# Substitutions in a minibinder against a HotDog ACOT-type domain

The target is a HotDog ACOT-type domain-containing protein from Planctomycetia.

Target sequence: MSEPTQPYIAVQVPMMPRDTNRHGTIFGGVLLSYIDLAGAITAQRELQLRGGNPKASFVTVAINRVEFKKPVLVGDVVRFETSVVRVGRTSMTVHIEVYAERGADTIHVTSAEGVFVGVDLSTPERKPVELFPKA

Starting binder sequence: FPIAGEMDSEAKARAAARSIHEALAEDGISTILYYKVNEDGEDYLVAFRFNPETKEAELISKRRLPQ

The predicted pose of the binder on its target:
Amino acid sequence: MSEPTQPYIAVQVPMMPRDTNRHGTIFGGVLLSYIDLAGAITAQRELQLRGGNPKASFVTVAINRVEFKKPVLVGDVVRFETSVVRVGRTSMTVHIEVYAERGADTIHVTSAEGVFVGVDLSTPERKPVELFPKA
Amino acid sequence: FPIAGEMDSEAKARAAARSIHEALAEDGISTILYYKVNEDGEDYLVAFRFNPETKEAELISKRRLPQ
């Protein structure tokens, strides 16, 4: 059983006009795509930092607990802070906190949890692989 | 919902889903797995639920995707 890691800024991006609905707020789907990316980056980083299986490539199998509490606007700089909260035999669970920086204000947008499974992409079966084979 | 993979048949997607479901079950995790499947030139979104007693991935939806 692994301990949660220290928060990491996995993604920090400005929100662009092309990402908005007609009212100037950012599409939830855009934010979900960044949450997915932030989680995958974090899982891959954790694997590499711990000397894990180089054959493991992470696929996202779930993103849970996404509640968009406040709108995100064009021009906000959105920061995705992550931490690994569970490491299993073939999977990692990553916690993601989303903040929007708007002038002097920091706005907590949402929290999410992603589940990522390490698979071997070199085979068509894409079978799960041990993240840390051999002790 | 995240797409766990893309396959050229439902059968291949079911086999992949079964493998991932078994691995997740070992960690106490249960979730629906989604795949994009191209069959006969048409794209589908398929979803599988794991039955832990039979250890089979059960198809629970199949929806044609727009081109």

All structures and binding outcomes described here are predicted by computation, and none has been measured.

## Step 1: Leu24 to Val

Binder Leu24, in the first helix, rests against target Val61 and Val117 and is shortened to Val. Predicted affinity falls relative to the parent sequence, meaning the best design so far, here the starting one. Val24 only grazes the two valines, suggesting that it is too short to cover this hydrophobic patch. A new hydrogen bond from binder Thr31 to the target Val61 backbone does not compensate, and Leu24 stays.

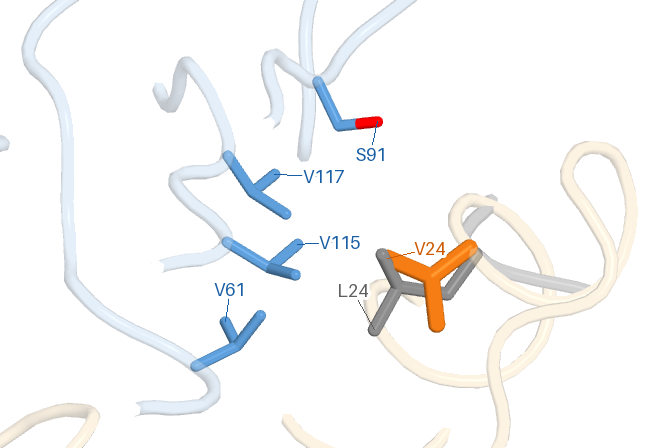
Leu24 to Val, with the old side chain in gray, the new one in orange, and target Val61, Ser91, Val115 and Val117 in blue. Only one of the repeated predictions is pictured each time, with dashes for its possible hydrogen bonds; the text goes by what most predictions agree on, which may be fewer bonds.

## Step 2: Thr31 to His

His replaces Thr31, a binder loop residue in contact with target Val61. The variant underperforms in silico and is set aside. His31 keeps that contact and also reaches target Ala62, so the contacts alone do not explain the decline.

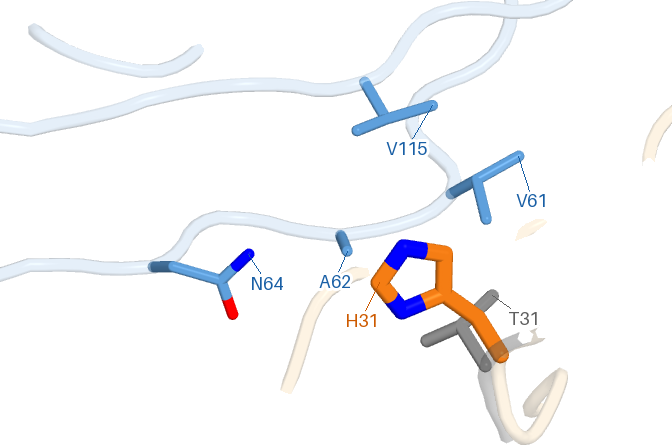
Thr31 to His, with target Val61, Ala62, Asn64 and Val115.

## Step 3: Asp27 to Leu

Asp27, in the binder helix, forms a salt bridge with target Arg86, lies against Gly88 and hydrogen-bonds to Ser91. With Leu in its place, predicted affinity falls sharply, and the binder cannot be placed reliably on the target. Leu is similar in size but has no charge or side-chain hydrogen bonding, so the polar interactions probably anchor this part of the helix. Asp27 is retained.

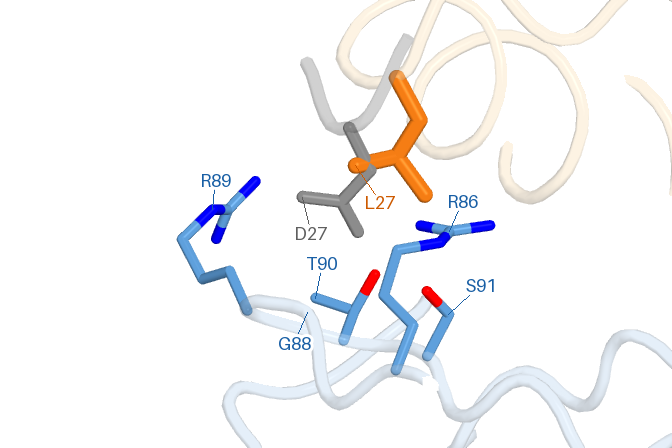
Asp27 to Leu, with target Arg86, Gly88, Arg89, Thr90 and Ser91.

## Step 4: Pro2 to Gln

Pro2, in the binder's N-terminal loop, sits on target strand residues Thr60 and Ala62 and is changed to Gln. The predicted effect is negative, so Pro2 remains. Gln2 still meets Thr60 but trades Ala62 for target Ile63. A compact, rigid ring may suit this strand surface better than a flexible polar chain.

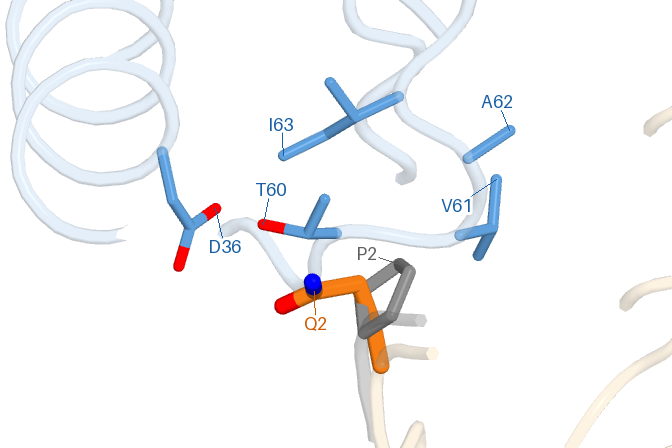
Pro2 to Gln, with target Asp36, Thr60, Val61, Ala62 and Ile63.

## Step 5: Met7 to Tyr and Ser30 to Thr

Two binder loop residues change together: Met7, which brushes target Pro124 and Arg126, becomes Tyr, and Ser30, which has no consistent target partner, becomes Thr. Predicted affinity rises, and both substitutions enter the parent sequence.

Tyr7 hydrogen-bonds to the backbone of target Pro124, while Thr30 stays uninvolved and binder Thr31 loses its contact with target Val61. The new bond is a plausible contributor, but this step cannot separate the two substitutions.

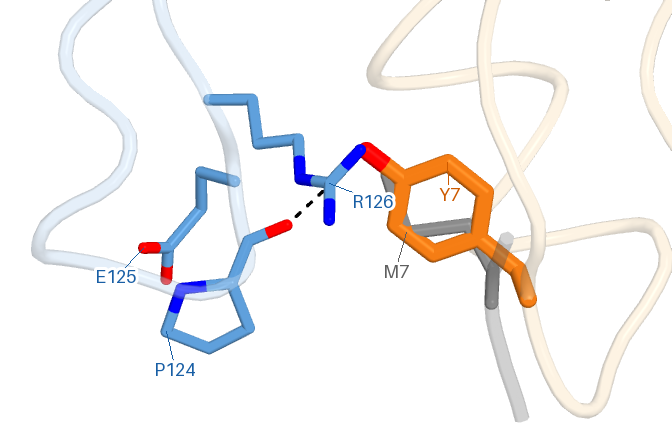
Met7 to Tyr, with target Pro124, Glu125 and Arg126.

## Step 6: Leu24 to Ser and Ile29 to Gln

Binder Leu24, which covers target Val61 and Val117, becomes Ser, and binder Ile29, a loop residue lying against target Arg86, becomes Gln. The pair underperforms by a wide margin in silico and is dropped. No dependable bound arrangement emerges. Replacing two hydrophobic side chains with polar ones probably removes much of the nonpolar burial, although the share of each is unknown.

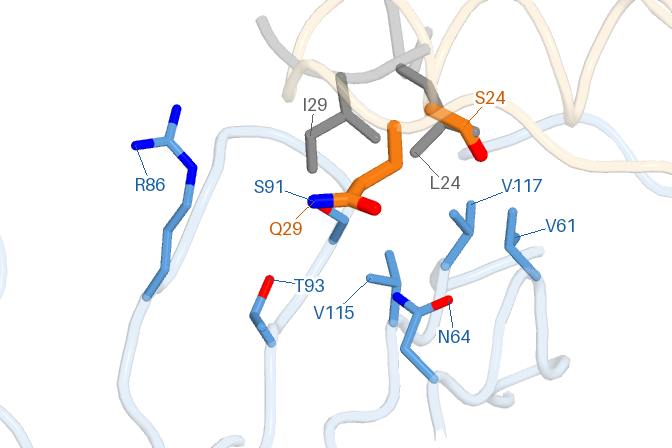
Leu24 to Ser and Ile29 to Gln, with target Val61, Asn64, Arg86, Ser91, Thr93, Val115 and Val117.

## Step 7: Ile32 to Lys and Leu33 to Tyr

Lys replaces binder loop residue Ile32, which skims target Val61, and Tyr replaces Leu33, which meets the same valine from the binder's first strand. Predicted affinity decreases steeply, and neither is kept.

Both positions contact Val61 much as before. Elsewhere, binder Ile20 gains target Val61 and Val117, and binder Tyr7 loses its hydrogen bond. Added charge or bulk near the hydrophobic patch may shift the binder, but neither substitution can be singled out.

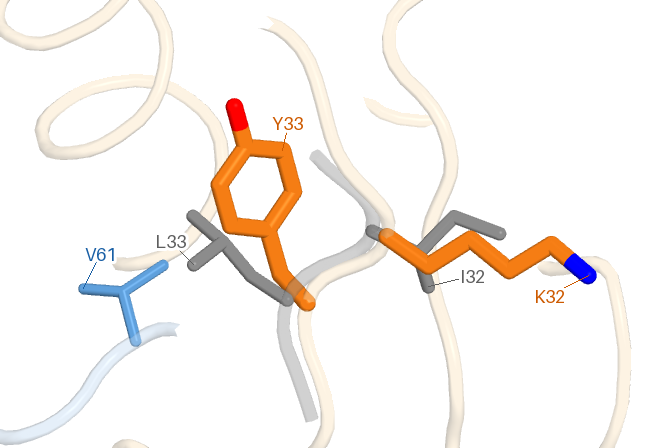
Ile32 to Lys and Leu33 to Tyr, with target Val61.

## Step 8: Ala4 to Trp

Ala4, in the binder's N-terminal loop, makes only marginal contact with target Val59 and Thr60 and is enlarged to Trp. The predicted effect is strongly negative, and the parent sequence stands. Trp4 spreads over target Val59, Val61, Val117 and Val119, but binder Pro2 loses target Thr60 and Ala62. The large ring appears to gain its contacts by displacing the neighbouring part of the loop.

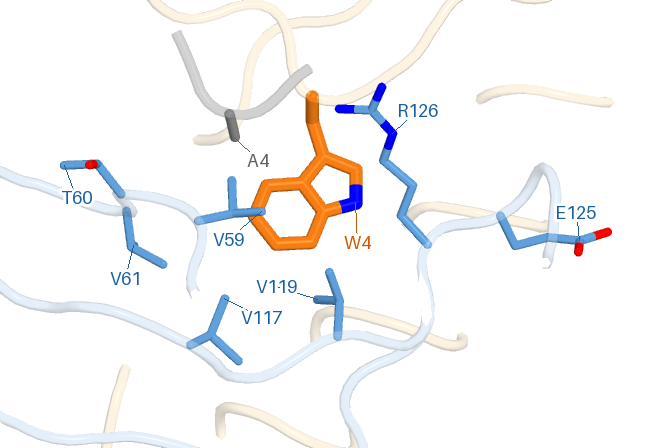
Ala4 to Trp, with target Val59, Thr60, Val61, Val117, Val119, Glu125 and Arg126.

## Step 9: Ala23 to His

Binder Ala23, tucked against target Thr90 and Pro128, becomes His. Predicted affinity decreases, so Ala stays. His23 touches the same two residues, leaving no clear explanation in the contacts. A small side chain may simply fit better where the helix approaches these target loops.

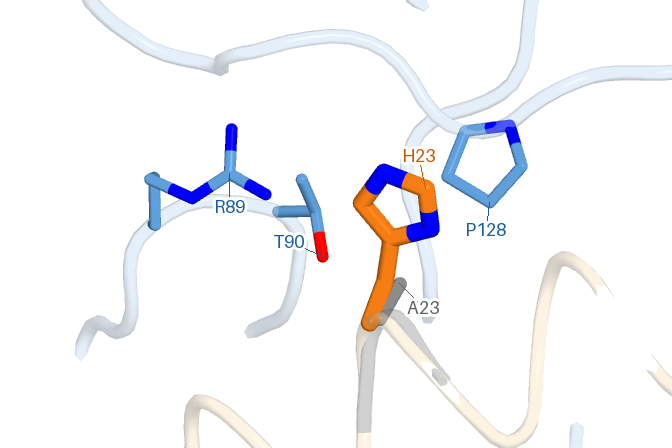
Ala23 to His, with target Arg89, Thr90 and Pro128.

## Step 10: Leu24 to Lys

Lys takes the place of binder Leu24 over target Val61 and Val117. A large fall in predicted affinity follows, and the substitution is discarded. The modelled complex is too uncertain to assign contacts. Lys has ample length, so the likely problem is the cost of burying a charge against valines.

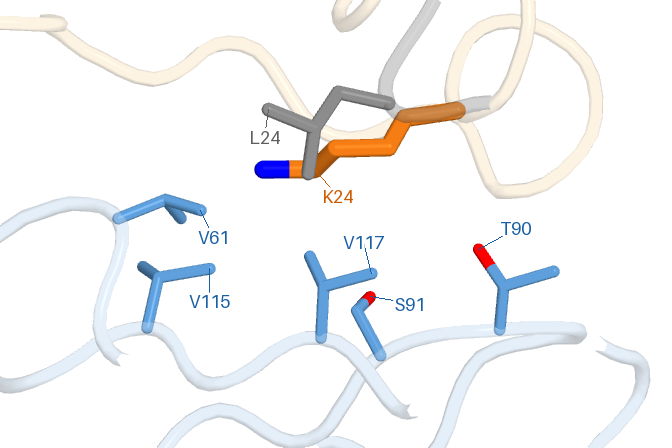
Leu24 to Lys, with target Val61, Thr90, Ser91, Val115 and Val117.

## Step 11: Tyr7 to Gln

Binder Tyr7, hydrogen-bonded to the backbone of target Pro124, is exchanged for Gln. Predicted affinity is essentially unchanged, and the parent sequence keeps Tyr. Gln7 makes the same bond, and binder Ile29 picks up target Val115. The aromatic ring therefore seems dispensable when another side chain can supply the hydrogen bond.

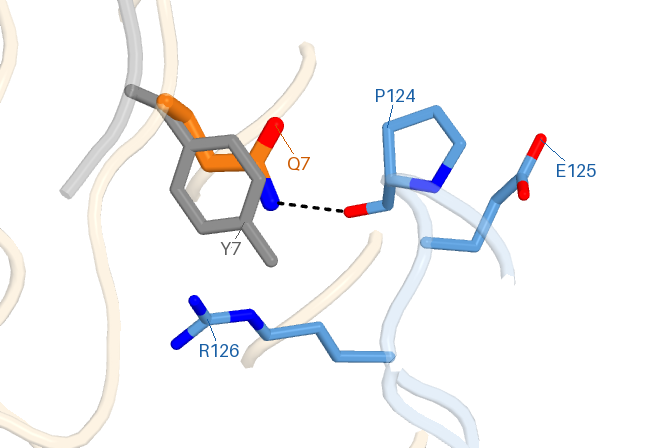
Tyr7 to Gln, with target Pro124, Glu125 and Arg126.

## Step 12: Leu24 to Ala

Binder Leu24, in contact with target Val61 and Val117, is trimmed to Ala. In silico, the variant underperforms heavily and is not carried forward.

Ala24 has no lasting contact with the target. Binder Ile20 moves from target Pro128 to Val117, and binder Pro2 loses target Ala62. Binder Ile29 gains target Val115, and binder Thr31 bonds to the target Val61 backbone. These adjustments apparently cannot replace Leu. With Val causing a loss and Ala a large one, position 24 seems to need hydrophobic reach.

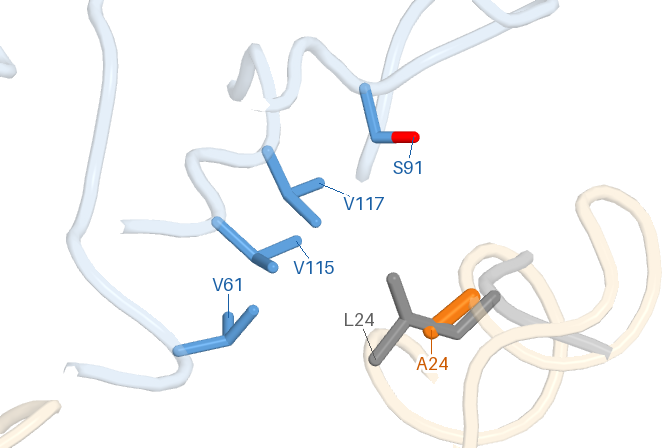
Leu24 to Ala, with target Val61, Ser91, Val115 and Val117.

## Step 13: Phe1 to Pro

Phe1, at the binder's N-terminus, has no persistent contact with the target and is changed to Pro. The variant outperforms the parent sequence in silico and replaces it. Pro1 does not engage the target either, so contacts do not account for the gain. An effect on the shape of the terminal loop is one possibility.

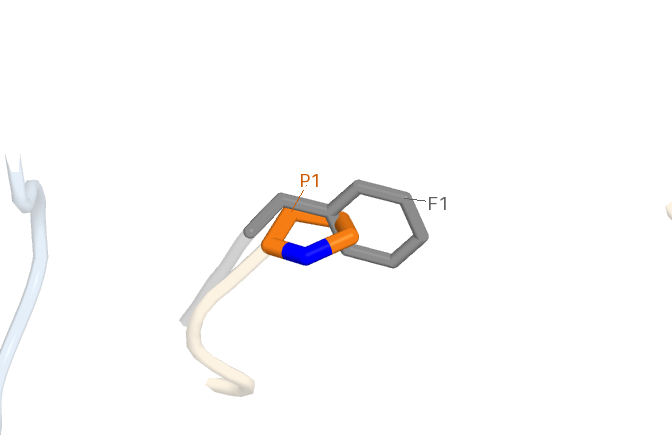
Phe1 to Pro, with no target residue near enough to be drawn.

## Step 14: Ala4 to Val

Val replaces binder Ala4, which lightly touches target Val59 and Thr60. Predicted affinity increases, and Val4 joins the parent sequence. It settles against target Val59 and Val61, while binder Ile29 gains target Val115. Unlike Trp, Val leaves the binder's Pro2 contacts intact, which suggests room for a modest hydrophobic group but not a bulky one.

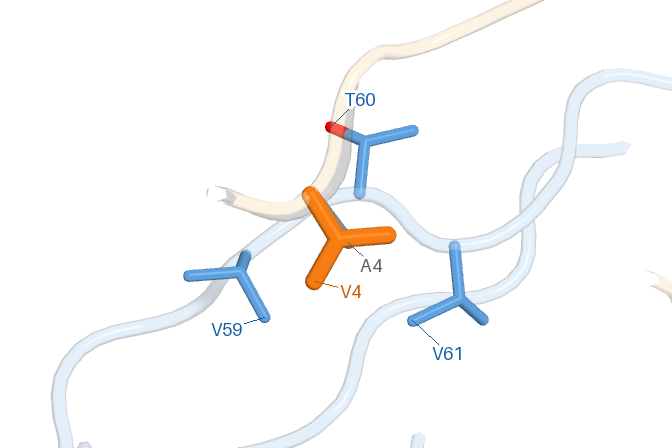
Ala4 to Val, with target Val59, Thr60 and Val61.

## Step 15: Ala16 to Asn

Ala16, in the binder helix, just reaches target Glu125 and is changed to Asn. The predicted effect is neutral, and Ala16 is retained. Asn16 hydrogen-bonds to the backbone of target Glu125 and Arg126, and binder Ile20 adds a contact with target Val117. The new bonds may do little more than repay the cost of removing water from these polar groups.

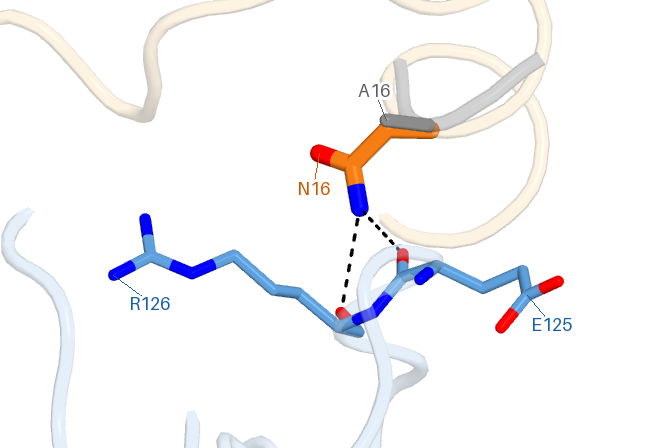
Ala16 to Asn, with target Glu125 and Arg126.

## Step 16: Ser19 to Val and Ile29 to Ser

Binder Ser19, a helix residue now in slight contact with target Pro128, becomes Val, and binder Ile29, now against target Val115, becomes Ser. Predicted affinity falls substantially, and both are rejected.

Val19 sits more fully on Pro128, whereas Ser29 leaves Val115 and only grazes target Arg86. Binder Ala23 loses target Thr90, binder Asp27 gains a hydrogen bond to it, and binder Thr31 meets target Val61 and Ala62. Lost hydrophobic contact at position 29 would fit both this result and step 6, but neither isolates it, and Val is also a poor helix former.

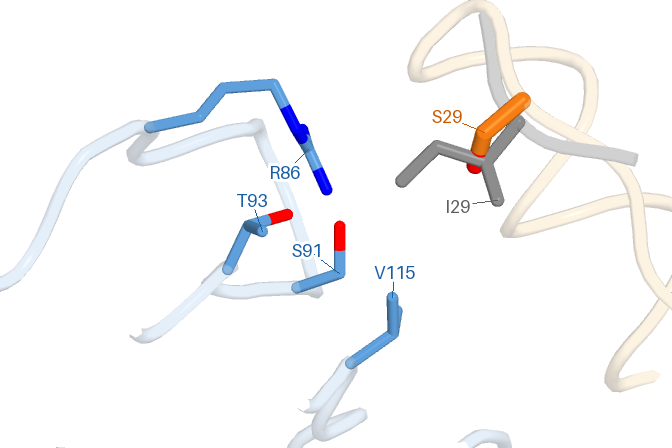
Ile29 to Ser, with target Arg86, Ser91, Thr93 and Val115.

## Step 17: Pro1 to Met

Binder Pro1, which lacks a regular target partner, becomes Met. Predicted affinity holds about level, and Pro1 stays. Met1 is equally detached, although binder Asp27 gains a hydrogen bond to target Thr90. Since Met does about as well as Pro, the gain in step 13 may owe more to removing Phe than to the rigidity of proline.

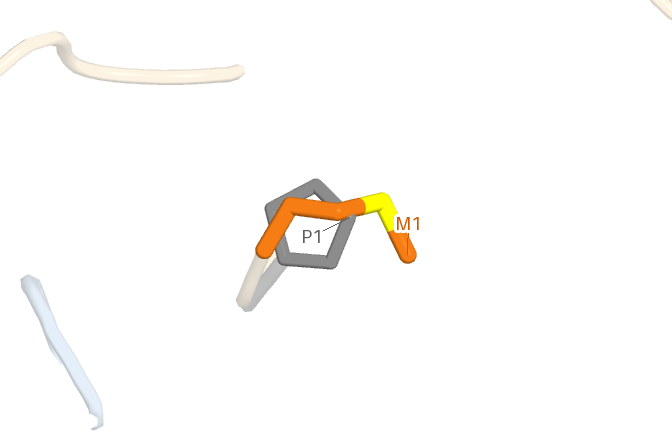
Pro1 to Met, with no target residue close enough to show.

## Step 18: Ile20 to Val

Ile20, in the binder helix, leans on target Pro128 and is shortened to Val. The variant performs on a par with the parent sequence in silico and is not adopted. Val20 preserves the contact, and binder Asp27 again gains a hydrogen bond to target Thr90. The extra carbon of Ile seems to contribute little.

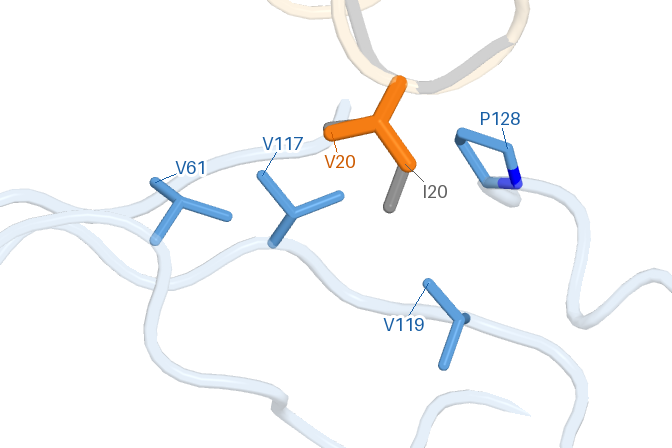
Ile20 to Val, with target Val61, Val117, Val119 and Pro128.

## Combined substitutions: Phe1 to Pro, Ala4 to Val, Met7 to Tyr and Ser30 to Thr

The best design of the series is the parent sequence established in step 14. It far outperforms the starting binder in silico, and its interface is predicted with confidence.

Final binder sequence: PPIVGEYDSEAKARAAARSIHEALAEDGITTILYYKVNEDGEDYLVAFRFNPETKEAELISKRRLPQ

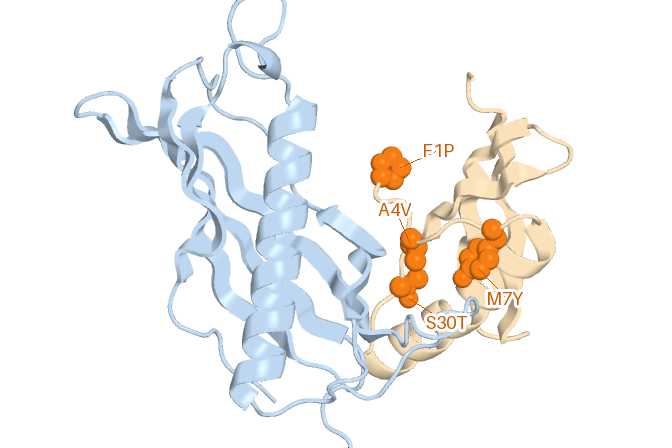
The whole final complex, with the target in pale blue, the binder in pale orange and the side chains that differ from the start as orange spheres.

## What the predictions favor against this target

The predictions favor hydrophobic cover for the target's valine-rich strands. Binder Leu24, on target Val61 and Val117, is central, and shorter or charged replacements all lower predicted affinity. Around it, binder Val4 covers target Val59 and Val61, and binder Pro2 sits on target Thr60 and Ala62. Binder Ile29 and Leu33 meet target Val115 and Val61 respectively, though the case for keeping them rests on paired substitutions.

Beside this patch, the predictions favor a polar anchor. In the final model, binder Asp27 hydrogen-bonds to target Arg86 through a backbone interaction, to the backbone of Arg89, Thr90 and Ser91, and to the Ser91 side chain. Binder Glu26, which is never varied, adds a salt bridge with target Arg89. Along the target loop from Pro124 to Pro128, the binder does well with Tyr or Gln at position 7, Ile or Val at 20, and a small Ala at 23.

The changes to avoid in the binder are shortening or charging position 24, replacing Asp27 with a nonpolar residue, and introducing Gln at 2, Trp at 4, or His at 23 or 31. Extra contacts alone do not ensure higher predicted affinity, and the predictions favor side chains that fill the available space while leaving their neighbours seated.